Client: What surface of the target does this nanobody cover?

Consultant: It covers a helix, neighbouring strands and nearby loops of acetolactate synthase from Xanthocytophaga, possibly just one domain of the enzyme. All structures and binding outcomes here are computational estimates, and none is measured.

Client: The target sequence is: METQHTFSLIYARKPGILIRVALVLERRGYTIESMNTSPYDSNPDFWEMMLTTEGDPAKLEQVTRQLAKLIDVFAVQVLREVYC

The starting nanobody is: QVQLVESGGGLVQAGGSLRLSCAASGRTFSILLMGWFRQAPGKEREIVGAIDSLDGDTYYADSVRGRVTISRDYAQNTVYLQMNSLKPEDTAVYYCAASPYLMKHLPYIHNFIDYWGQGTQVTVSS

Modelled complex:
Amino acid sequence: METQHTFSLIYARKPGILIRVALVLERRGYTIESMNTSPYDSNPDFWEMMLTTEGDPAKLEQVTRQLAKLIDVFAVQVLREVYC
Amino acid sequence: QVQLVESGGGLVQAGGSLRLSCAASGRTFSILLMGWFRQAPGKEREIVGAIDSLDGDTYYADSVRGRVTISRDYAQNTVYLQMNSLKPEDTAVYYCAASPYLMKHLPYIHNFIDYWGQGTQVTVSS
């Protein structure tokens, strides 16, 4: 059963980061429903990517772990899940 | 609203060992990283080390590498800091810290700590 998962990633704007994030998600069967990026207020050199996705909750830990391992990603938070 | 309570501090002789504990309570389900910081008098608070909740990966500052071990009891929401071969320069207030962020890159951990304990004093005498 797939459910909605929202991630907040704090990252450096380097070439290819969007593609690398998408690959982590797609390899685990996660579909990106929306992606928004903006400066992270407490440090203007940091950027925030808000990802709303749909995927198998059994893989949530693996997806979170792999996002956090990306070289240009500094921090990953999973925001509250919503079941539909 | 996570509360962190440290225990296990005290006086120990140089070369000795001490184990600190940090019990987490409240809305702990969102916490992805816990760790330890310390602050000696007149110095800035510095990271000692951290453990994430997903892989159990541990991270240690160079100043304590090889002398400390962080472990976690998931059933009790408790994190431990085992300190060995203690030196007088390890004297500090030790703080438990928790974050809703998973971080795999040590230099930025301090930027994303949301919750702090009250601290427990560790004093290492010669």
């Amino acid at each position: 059963m797939e459910t909605q998962h929202t991630f907040s990633l704090i990252y450096a704007r380097k070439p290819g980061i969007l593609i690398r994030v998408a690959l982590v998600l797609e390899r685990r069967g996660y579909t990106i429903e929306s992606m928004n990026t903006s400066p992270y207020d407490s440090n203007p050199d940091f950027w925030e990517m808000m990802l709303t996705t749909e995927g198998d909750p059994a893989k949530l830990e693996q997806v979170t772990r792999q996002l956090a391992k990306l070289i240009d990603v500094f921090a990953v938070q999973v925001l509250r899940e919503v079941y539909c | 609203q996570v509360q962190l309570v440290e225990s296990g501090g005290g006086l120990v002789q140089a070369g000795g060992s001490l184990r600190l504990s940090c019990a987490a309570s409240g809305r702990t389900f969102s916490i992805l990283l816990m760790g330890w910081f310390r602050q000696a008098p007149g110095k800035e608070r510095e990271i000692v080390g951290a453990i994430d909740s997903l892989d159990g990966d541990t991270y240690y500052a160079d100043s304590v590498r090889g002398r400390v071990t962080i472990s976690r009891d998931y059933a009790q929401n408790t994190v431990y800091l085992q300190m060995n071969s203690l030196k007088p320069e390890d004297t500090a207030v030790y703080y438990c810290a928790a974050s809703p962020y998973l971080m795999k890159h040590l230099p930025y951990i301090h930027n994303f700590i949301d919750y702090w304990g009250q601290g427990t004093q560790v004093t290492v005498s010669s």

Where do they meet?

Consultant: Numbering runs sequentially along each chain, without an antibody scheme. The binder's CDR2 lies against the helix, from Glu61 to Arg65. CDR3 reaches helix residues Ala68 and Lys69, the strand from Phe74 to Gln77, and a hydrophobic patch of Ile10, Tyr40 and Phe46.

Client: Each step mutates the parent sequence, meaning the best design so far. What does the binder's p.Leu32Lys/p.Leu54Glu/p.Phe112Tyr do?

Consultant: It is expected to reduce affinity sharply, and no reliable complex emerges. Glu54 would put an acid near the target's Glu61, while Tyr112 adds a hydroxyl where phenylalanine meets Ile10, Tyr40, Phe46 and Ala75. Either might hurt, as might charging the peripheral CDR1 position 32.

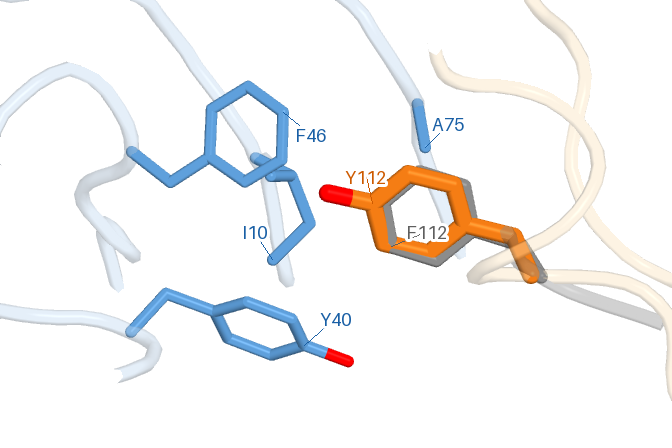
Close-up of p.Phe112Tyr, old side chain gray and new orange, with target Ile10, Tyr40, Phe46 and Ala75 in blue. Each close-up shows one of several predicted models, with close polar atoms joined by dashes; the text follows the consensus of the predictions, so the two can differ.

Client: And p.Pro100Val/p.Tyr101Leu/p.Lys104Trp, all in CDR3?

Consultant: A large predicted loss, with the binding mode uncertain. Leu101 cannot keep tyrosine's hydrogen bond to target Gln77, which Pro100 also touches, and Trp104 adds bulk by Ala68 and Lys69. Their effects cannot be separated.

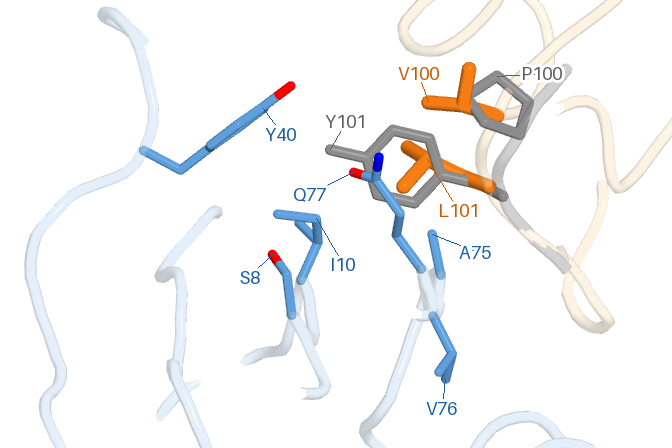
p.Tyr101Leu and p.Pro100Val beside target Ala75, Val76 and Gln77.

Client: What about p.Pro100Phe/p.Leu102Val/p.Tyr108Ser?

Consultant: Predicted binding is greatly reduced, leaving no trustworthy model. In the parent sequence, Leu102 rests on the target helix and Tyr108 on Phe46 and Phe74. Shrinking both plausibly strips packing from two places at once.

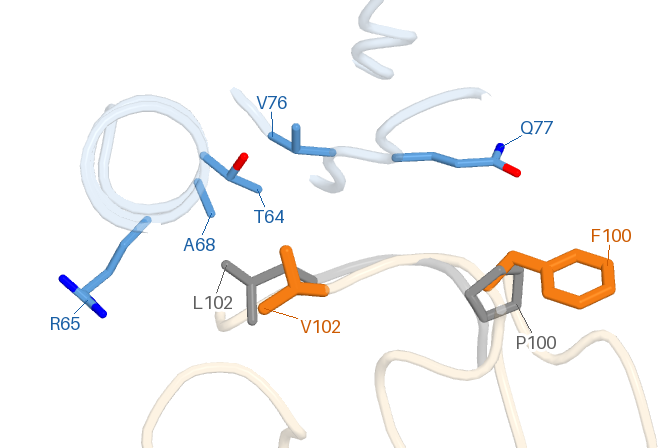
p.Leu102Val and p.Pro100Phe with target Thr64, Arg65, Ala68 and Gln77.

Client: How does p.Leu32Pro/p.Pro100Phe/p.Tyr101Thr fare?

Consultant: The predicted loss is large, and the binder's placement is unresolved. Threonine may cover too little of target Ala75 to Gln77. Proline could also distort CDR1, where Leu32 only grazes Thr64 and Val76.

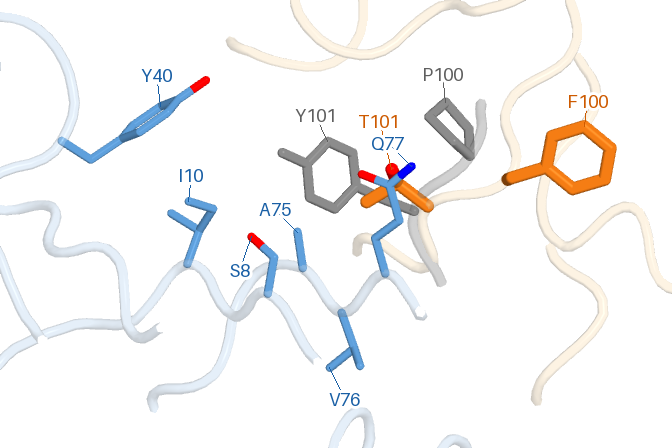
p.Tyr101Thr and p.Pro100Phe near target Ala75, Val76 and Gln77.

Client: Then p.Pro100Ala/p.Tyr101Lys/p.Tyr108Lys?

Consultant: Predicted binding is essentially unchanged. Ala100 still meets target Gln77. Lys101 lies along Ala75 and Gln77 without the hydrogen bond or the Val76 contact, and Lys108 leaves the target. New contacts may compensate: the binder's His105 reaches Ile71 and the Lys69 backbone, and Phe112 reaches Phe74. The parent sequence stays.

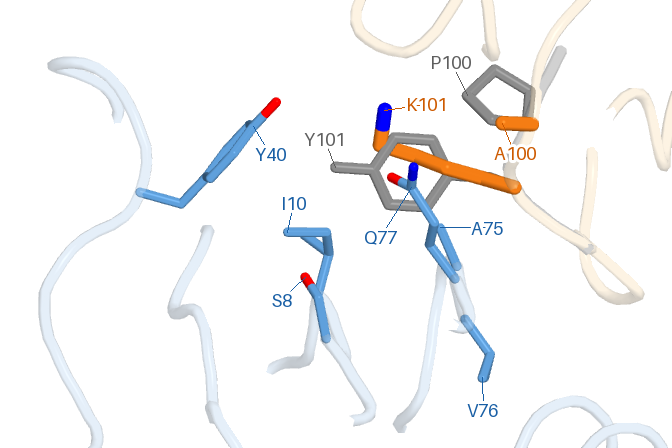
p.Tyr101Lys and p.Pro100Ala with target Ala75, Val76 and Gln77.

Client: What follows from p.Leu102Val/p.Tyr108Trp?

Consultant: This pair is expected to reduce affinity. Val102 keeps the backbone hydrogen bond to target Val76 and touches Ala68, but loses Thr64 and Arg65, suggesting that leucine's reach matters. Trp108 meets the same two phenylalanines as tyrosine, though it could share the blame.

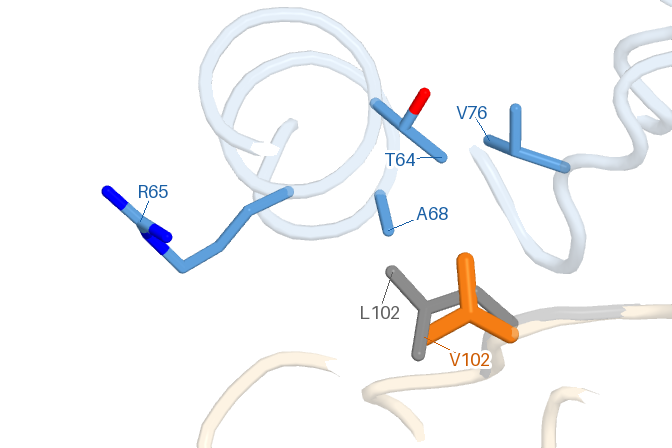
p.Leu102Val among target Thr64, Arg65, Ala68 and Val76.

Client: And p.Leu54Met/p.Pro100Phe/p.Phe112Leu?

Consultant: There is no clear predicted change, so none is kept. Flexible, nonpolar Met54 preserves leucine's helix contacts, and Phe100 meets target Gln77. Leu112 loses Phe46 and Ala75, but the binder's Ile109 moves onto Phe46 and Phe74 and Tyr101 hydrogen-bonds to Ser8, perhaps making up the difference.

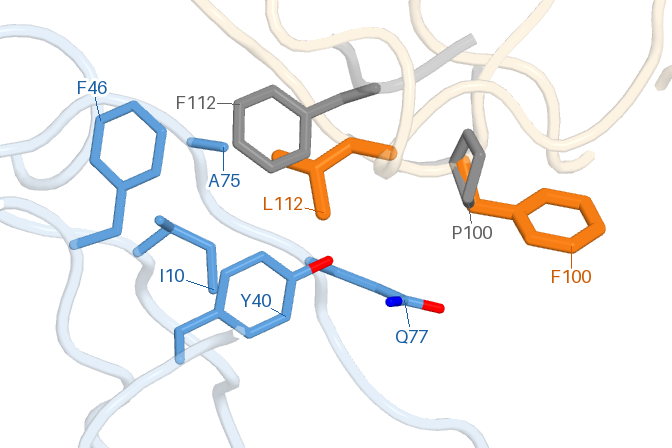
p.Phe112Leu and p.Pro100Phe with target Ile10, Tyr40, Phe46 and Gln77.

Client: What does p.Pro100Asn/p.Tyr101Phe give?

Consultant: Predicted binding is improved, and this becomes the parent sequence. Phe101 gives up the hydrogen bond to target Gln77 but adds Ile10 to its contacts along the strand, so a wholly nonpolar ring seems to suit this spot. Asn100 still touches Gln77 and may contribute too.

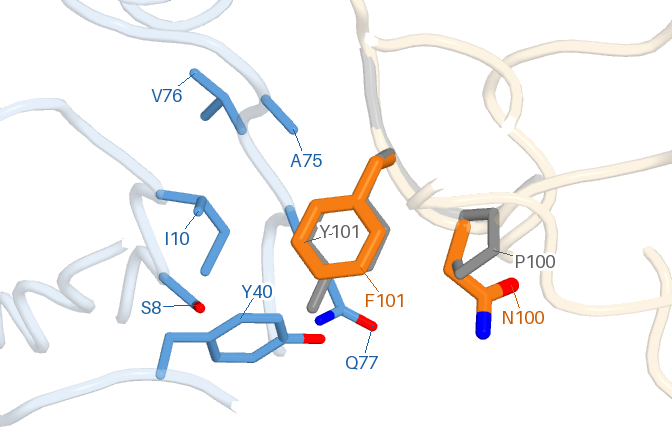
p.Tyr101Phe and p.Pro100Asn beside target Ile10, Ala75, Val76 and Gln77.

Client: How about p.Asp52Ser/p.Ser53Leu/p.Asp57Glu in CDR2?

Consultant: Predicted binding stays level, and they are dropped. None of these positions steadily touches the target, before or after. The salt bridge from the binder's Asp55 to Arg65 disappears, suggesting it is dispensable.

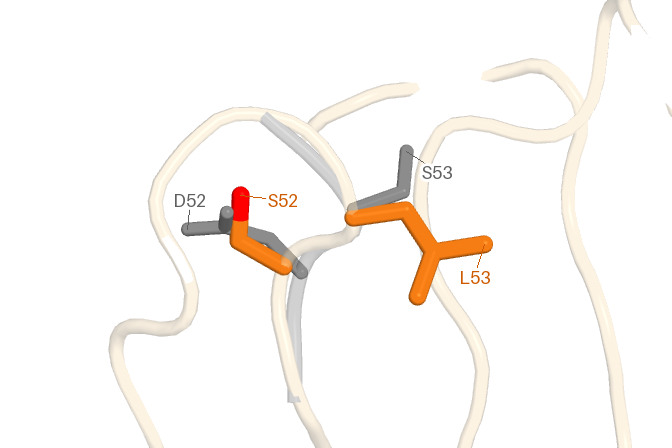
p.Asp52Ser and p.Ser53Leu, with no target residue close enough to draw.

Client: And p.Asp55Glu/p.Phe112Leu?

Consultant: That is a predicted loss. Glu55 keeps the salt bridge to target Arg65, whereas Leu112 retains only Tyr40 from the hydrophobic patch. The binder's Tyr108 also loses Phe74, and Asn111 loses Phe46. The smaller side chain is the likelier cause, with Ile109 not filling in this time.

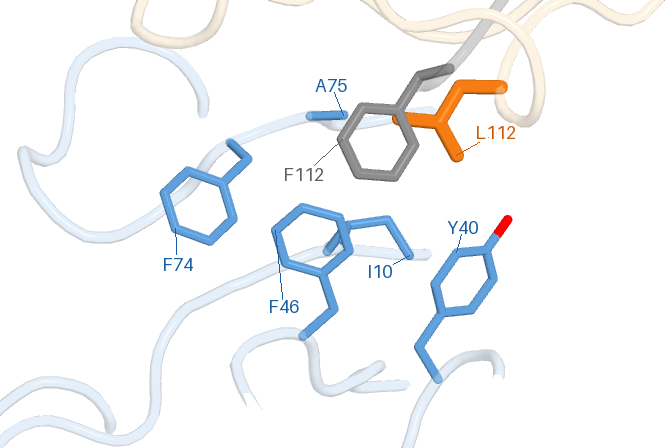
p.Phe112Leu facing target Ile10, Tyr40, Phe46, Phe74 and Ala75.

Client: What happens with p.Asn100Tyr/p.Met103Val/p.Asn111Tyr?

Consultant: The trio is expected to enhance affinity and is carried forward. Each keeps its target partner: Tyr100 has Gln77, Val103 has Ala75 and Tyr111 has Phe46. A ring may suit Phe46 better than an amide does, and the binder's His105 gains a hydrogen bond to the Val73 backbone, but no single mutation can be credited.

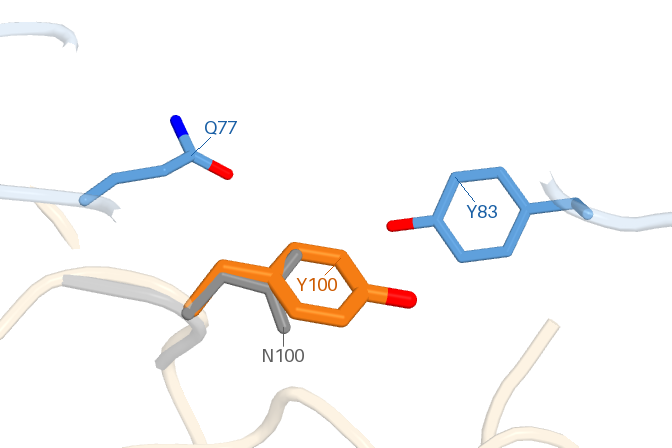
p.Asn100Tyr with target Gln77 and Tyr83.

Client: Then p.Leu54Trp/p.His105Asn/p.Tyr108Trp?

Consultant: Predicted binding is reduced. Trp54 loses target Arg65, perhaps fitting the helix awkwardly, and Asn105 loses histidine's hydrogen bonds to the Leu70 and Val73 backbone. Trp108 again adds bulk without new partners.

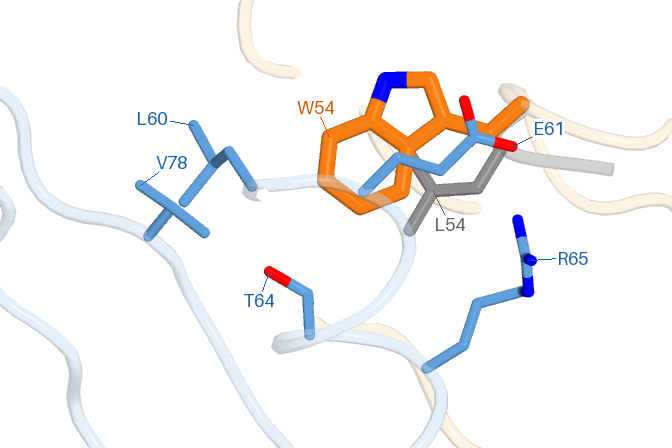
p.Leu54Trp against target Glu61, Thr64 and Arg65.

Client: What of p.Phe101Trp/p.His105Val?

Consultant: Predicted affinity is about the same, so the parent sequence stands. Trp101 keeps phenylalanine's contacts and adds target Ser8, while Val105 loses touch with the target. Either the changes offset each other or those histidine hydrogen bonds matter little.

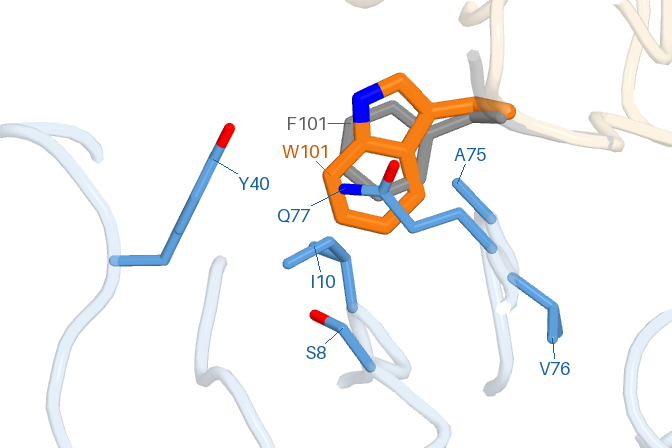
p.Phe101Trp with target Ser8, Ile10, Ala75, Val76 and Gln77.

Client: And p.Leu32Trp/p.Val103Tyr/p.His105Gln?

Consultant: A large predicted loss, without a dependable structure to explain it. Tyr103 may crowd target Ala75, or Trp32 may not fit where leucine brushes Val76. Gln105 also replaces the histidine that bonds to the target backbone.

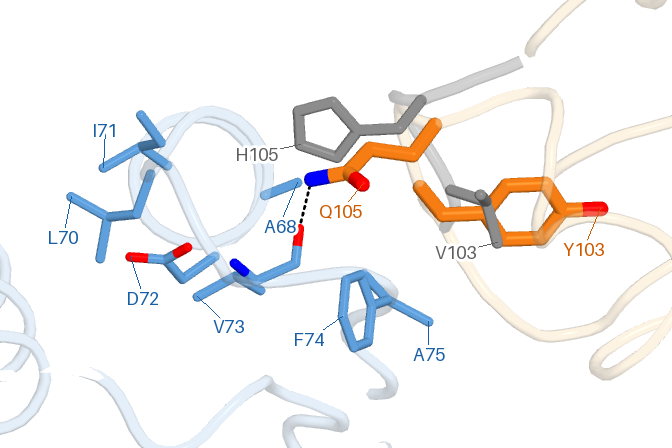
p.His105Gln and p.Val103Tyr near target Leu70, Val73 and Ala75.

Client: How does p.Arg27Glu/p.Tyr100Gln/p.Tyr108Arg compare?

Consultant: It is expected to reduce affinity. Position 27 in CDR1 stays off the target, and Gln100 still meets Gln77. Arg108 keeps Phe74 but loses Phe46, and the binder's Phe112 loses Tyr40, so poorer coverage of the aromatic patch is a possible cause.

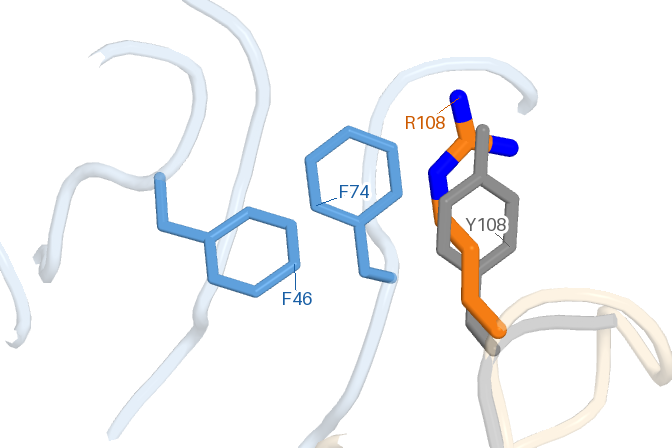
p.Tyr108Arg beside target Phe46 and Phe74.

Client: What about p.Phe101Leu/p.Lys104Glu/p.Tyr111Gly?

Consultant: Predicted binding is greatly reduced, and no convincing complex forms. The mutations remove rings from the target strand and from Phe46, and reverse a charge beside Ala68. Glycine might also loosen CDR3.

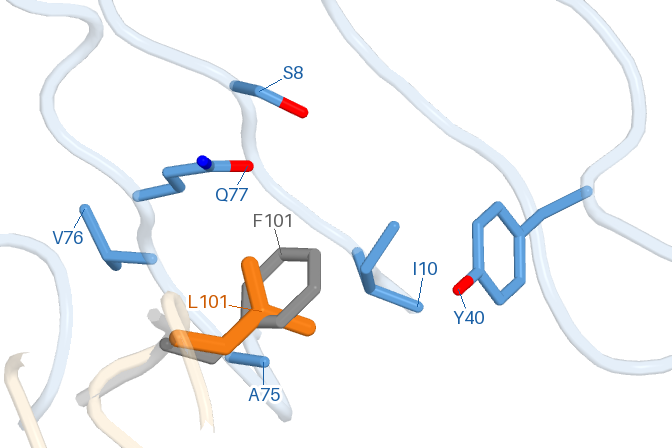
p.Phe101Leu near target Ile10, Ala75, Val76 and Gln77.

Client: And p.Tyr100Asn/p.His110Pro/p.Asp114Asn?

Consultant: A predicted gain, making this the parent sequence. The contacts don't explain it: Asn100 only skims target Val76 and Gln77, positions 110 and 114 remain off the target, and the binder's His105 loses its bond to Val73. Proline might steady CDR3, but that is conjecture.

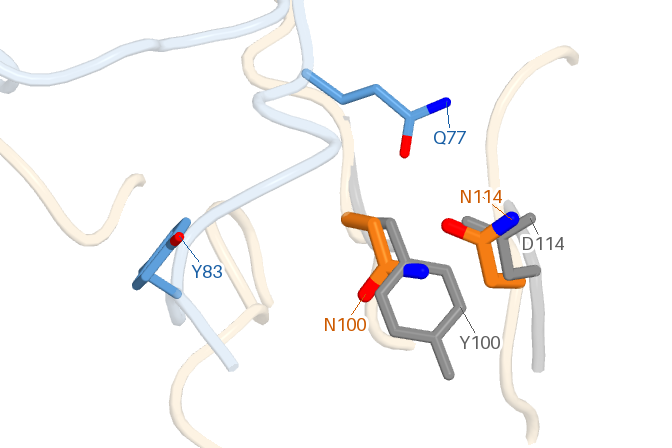
p.Tyr100Asn and p.Asp114Asn with target Gln77 and Tyr83.

Client: What does p.Leu54Gln/p.Phe101Gln/p.Tyr111Leu do?

Consultant: It is expected to reduce affinity greatly. Gln54 keeps only target Glu61, losing Thr64 and Arg65. Gln101 stays on the strand but loses Ile10, while Leu111 still touches Phe46. Polar amides probably replace the nonpolar packing poorly.

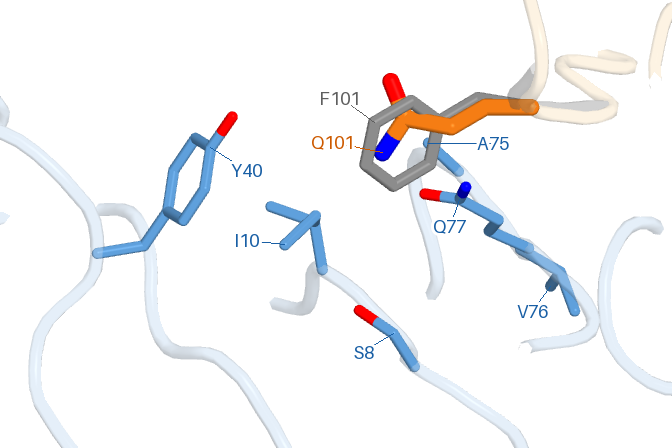
p.Phe101Gln with target Ile10, Ala75, Val76 and Gln77.

Client: Which design is best overall?

Consultant: The one carrying p.Pro100Asn/p.Tyr101Phe/p.Met103Val/p.His110Pro/p.Asn111Tyr/p.Asp114Asn, all in CDR3. Its predicted binding is greatly improved over the start, and its interface is confidently modelled.

Its sequence is: QVQLVESGGGLVQAGGSLRLSCAASGRTFSILLMGWFRQAPGKEREIVGAIDSLDGDTYYADSVRGRVTISRDYAQNTVYLQMNSLKPEDTAVYYCAASNFLVKHLPYIPYFINYWGQGTQVTVSS

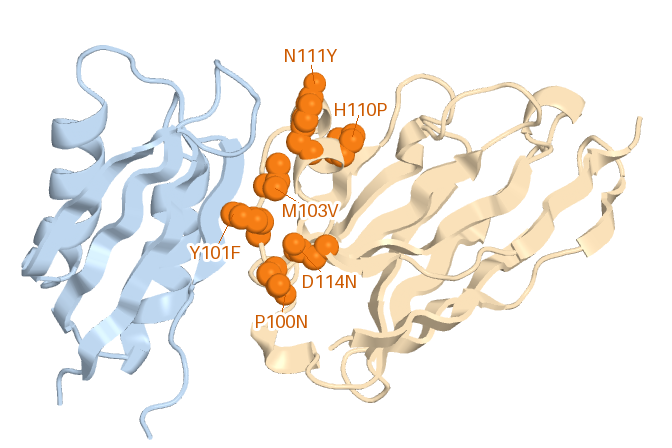
The whole final complex, target pale blue and binder pale orange, with side chains that differ from the start as orange spheres.

Client: So what does this target want from a binder?

Consultant: The predictions favor mostly nonpolar coverage, though mutations come in groups and individual preferences are inferred. Against the helix, they favor binder Leu54, with methionine tolerated, and Leu102, whose backbone also pairs with target Val76. Along the strand, they favor Phe101, or possibly tryptophan, reaching Ile10, and compact Val103 on Ala75. Binder Tyr108, Tyr111 and Phe112 cover the aromatic patch around target Phe46. Position 100 accepts varied side chains, and the Asp55 salt bridge and His105 hydrogen bonds look optional.

They argue against polar or very bulky residues at binder position 54, valine at 102, tryptophan or arginine at 108, and removing the rings at 111 or 112. Leu32 and Lys104 are safest left alone, since every design that changes either shows a large predicted loss.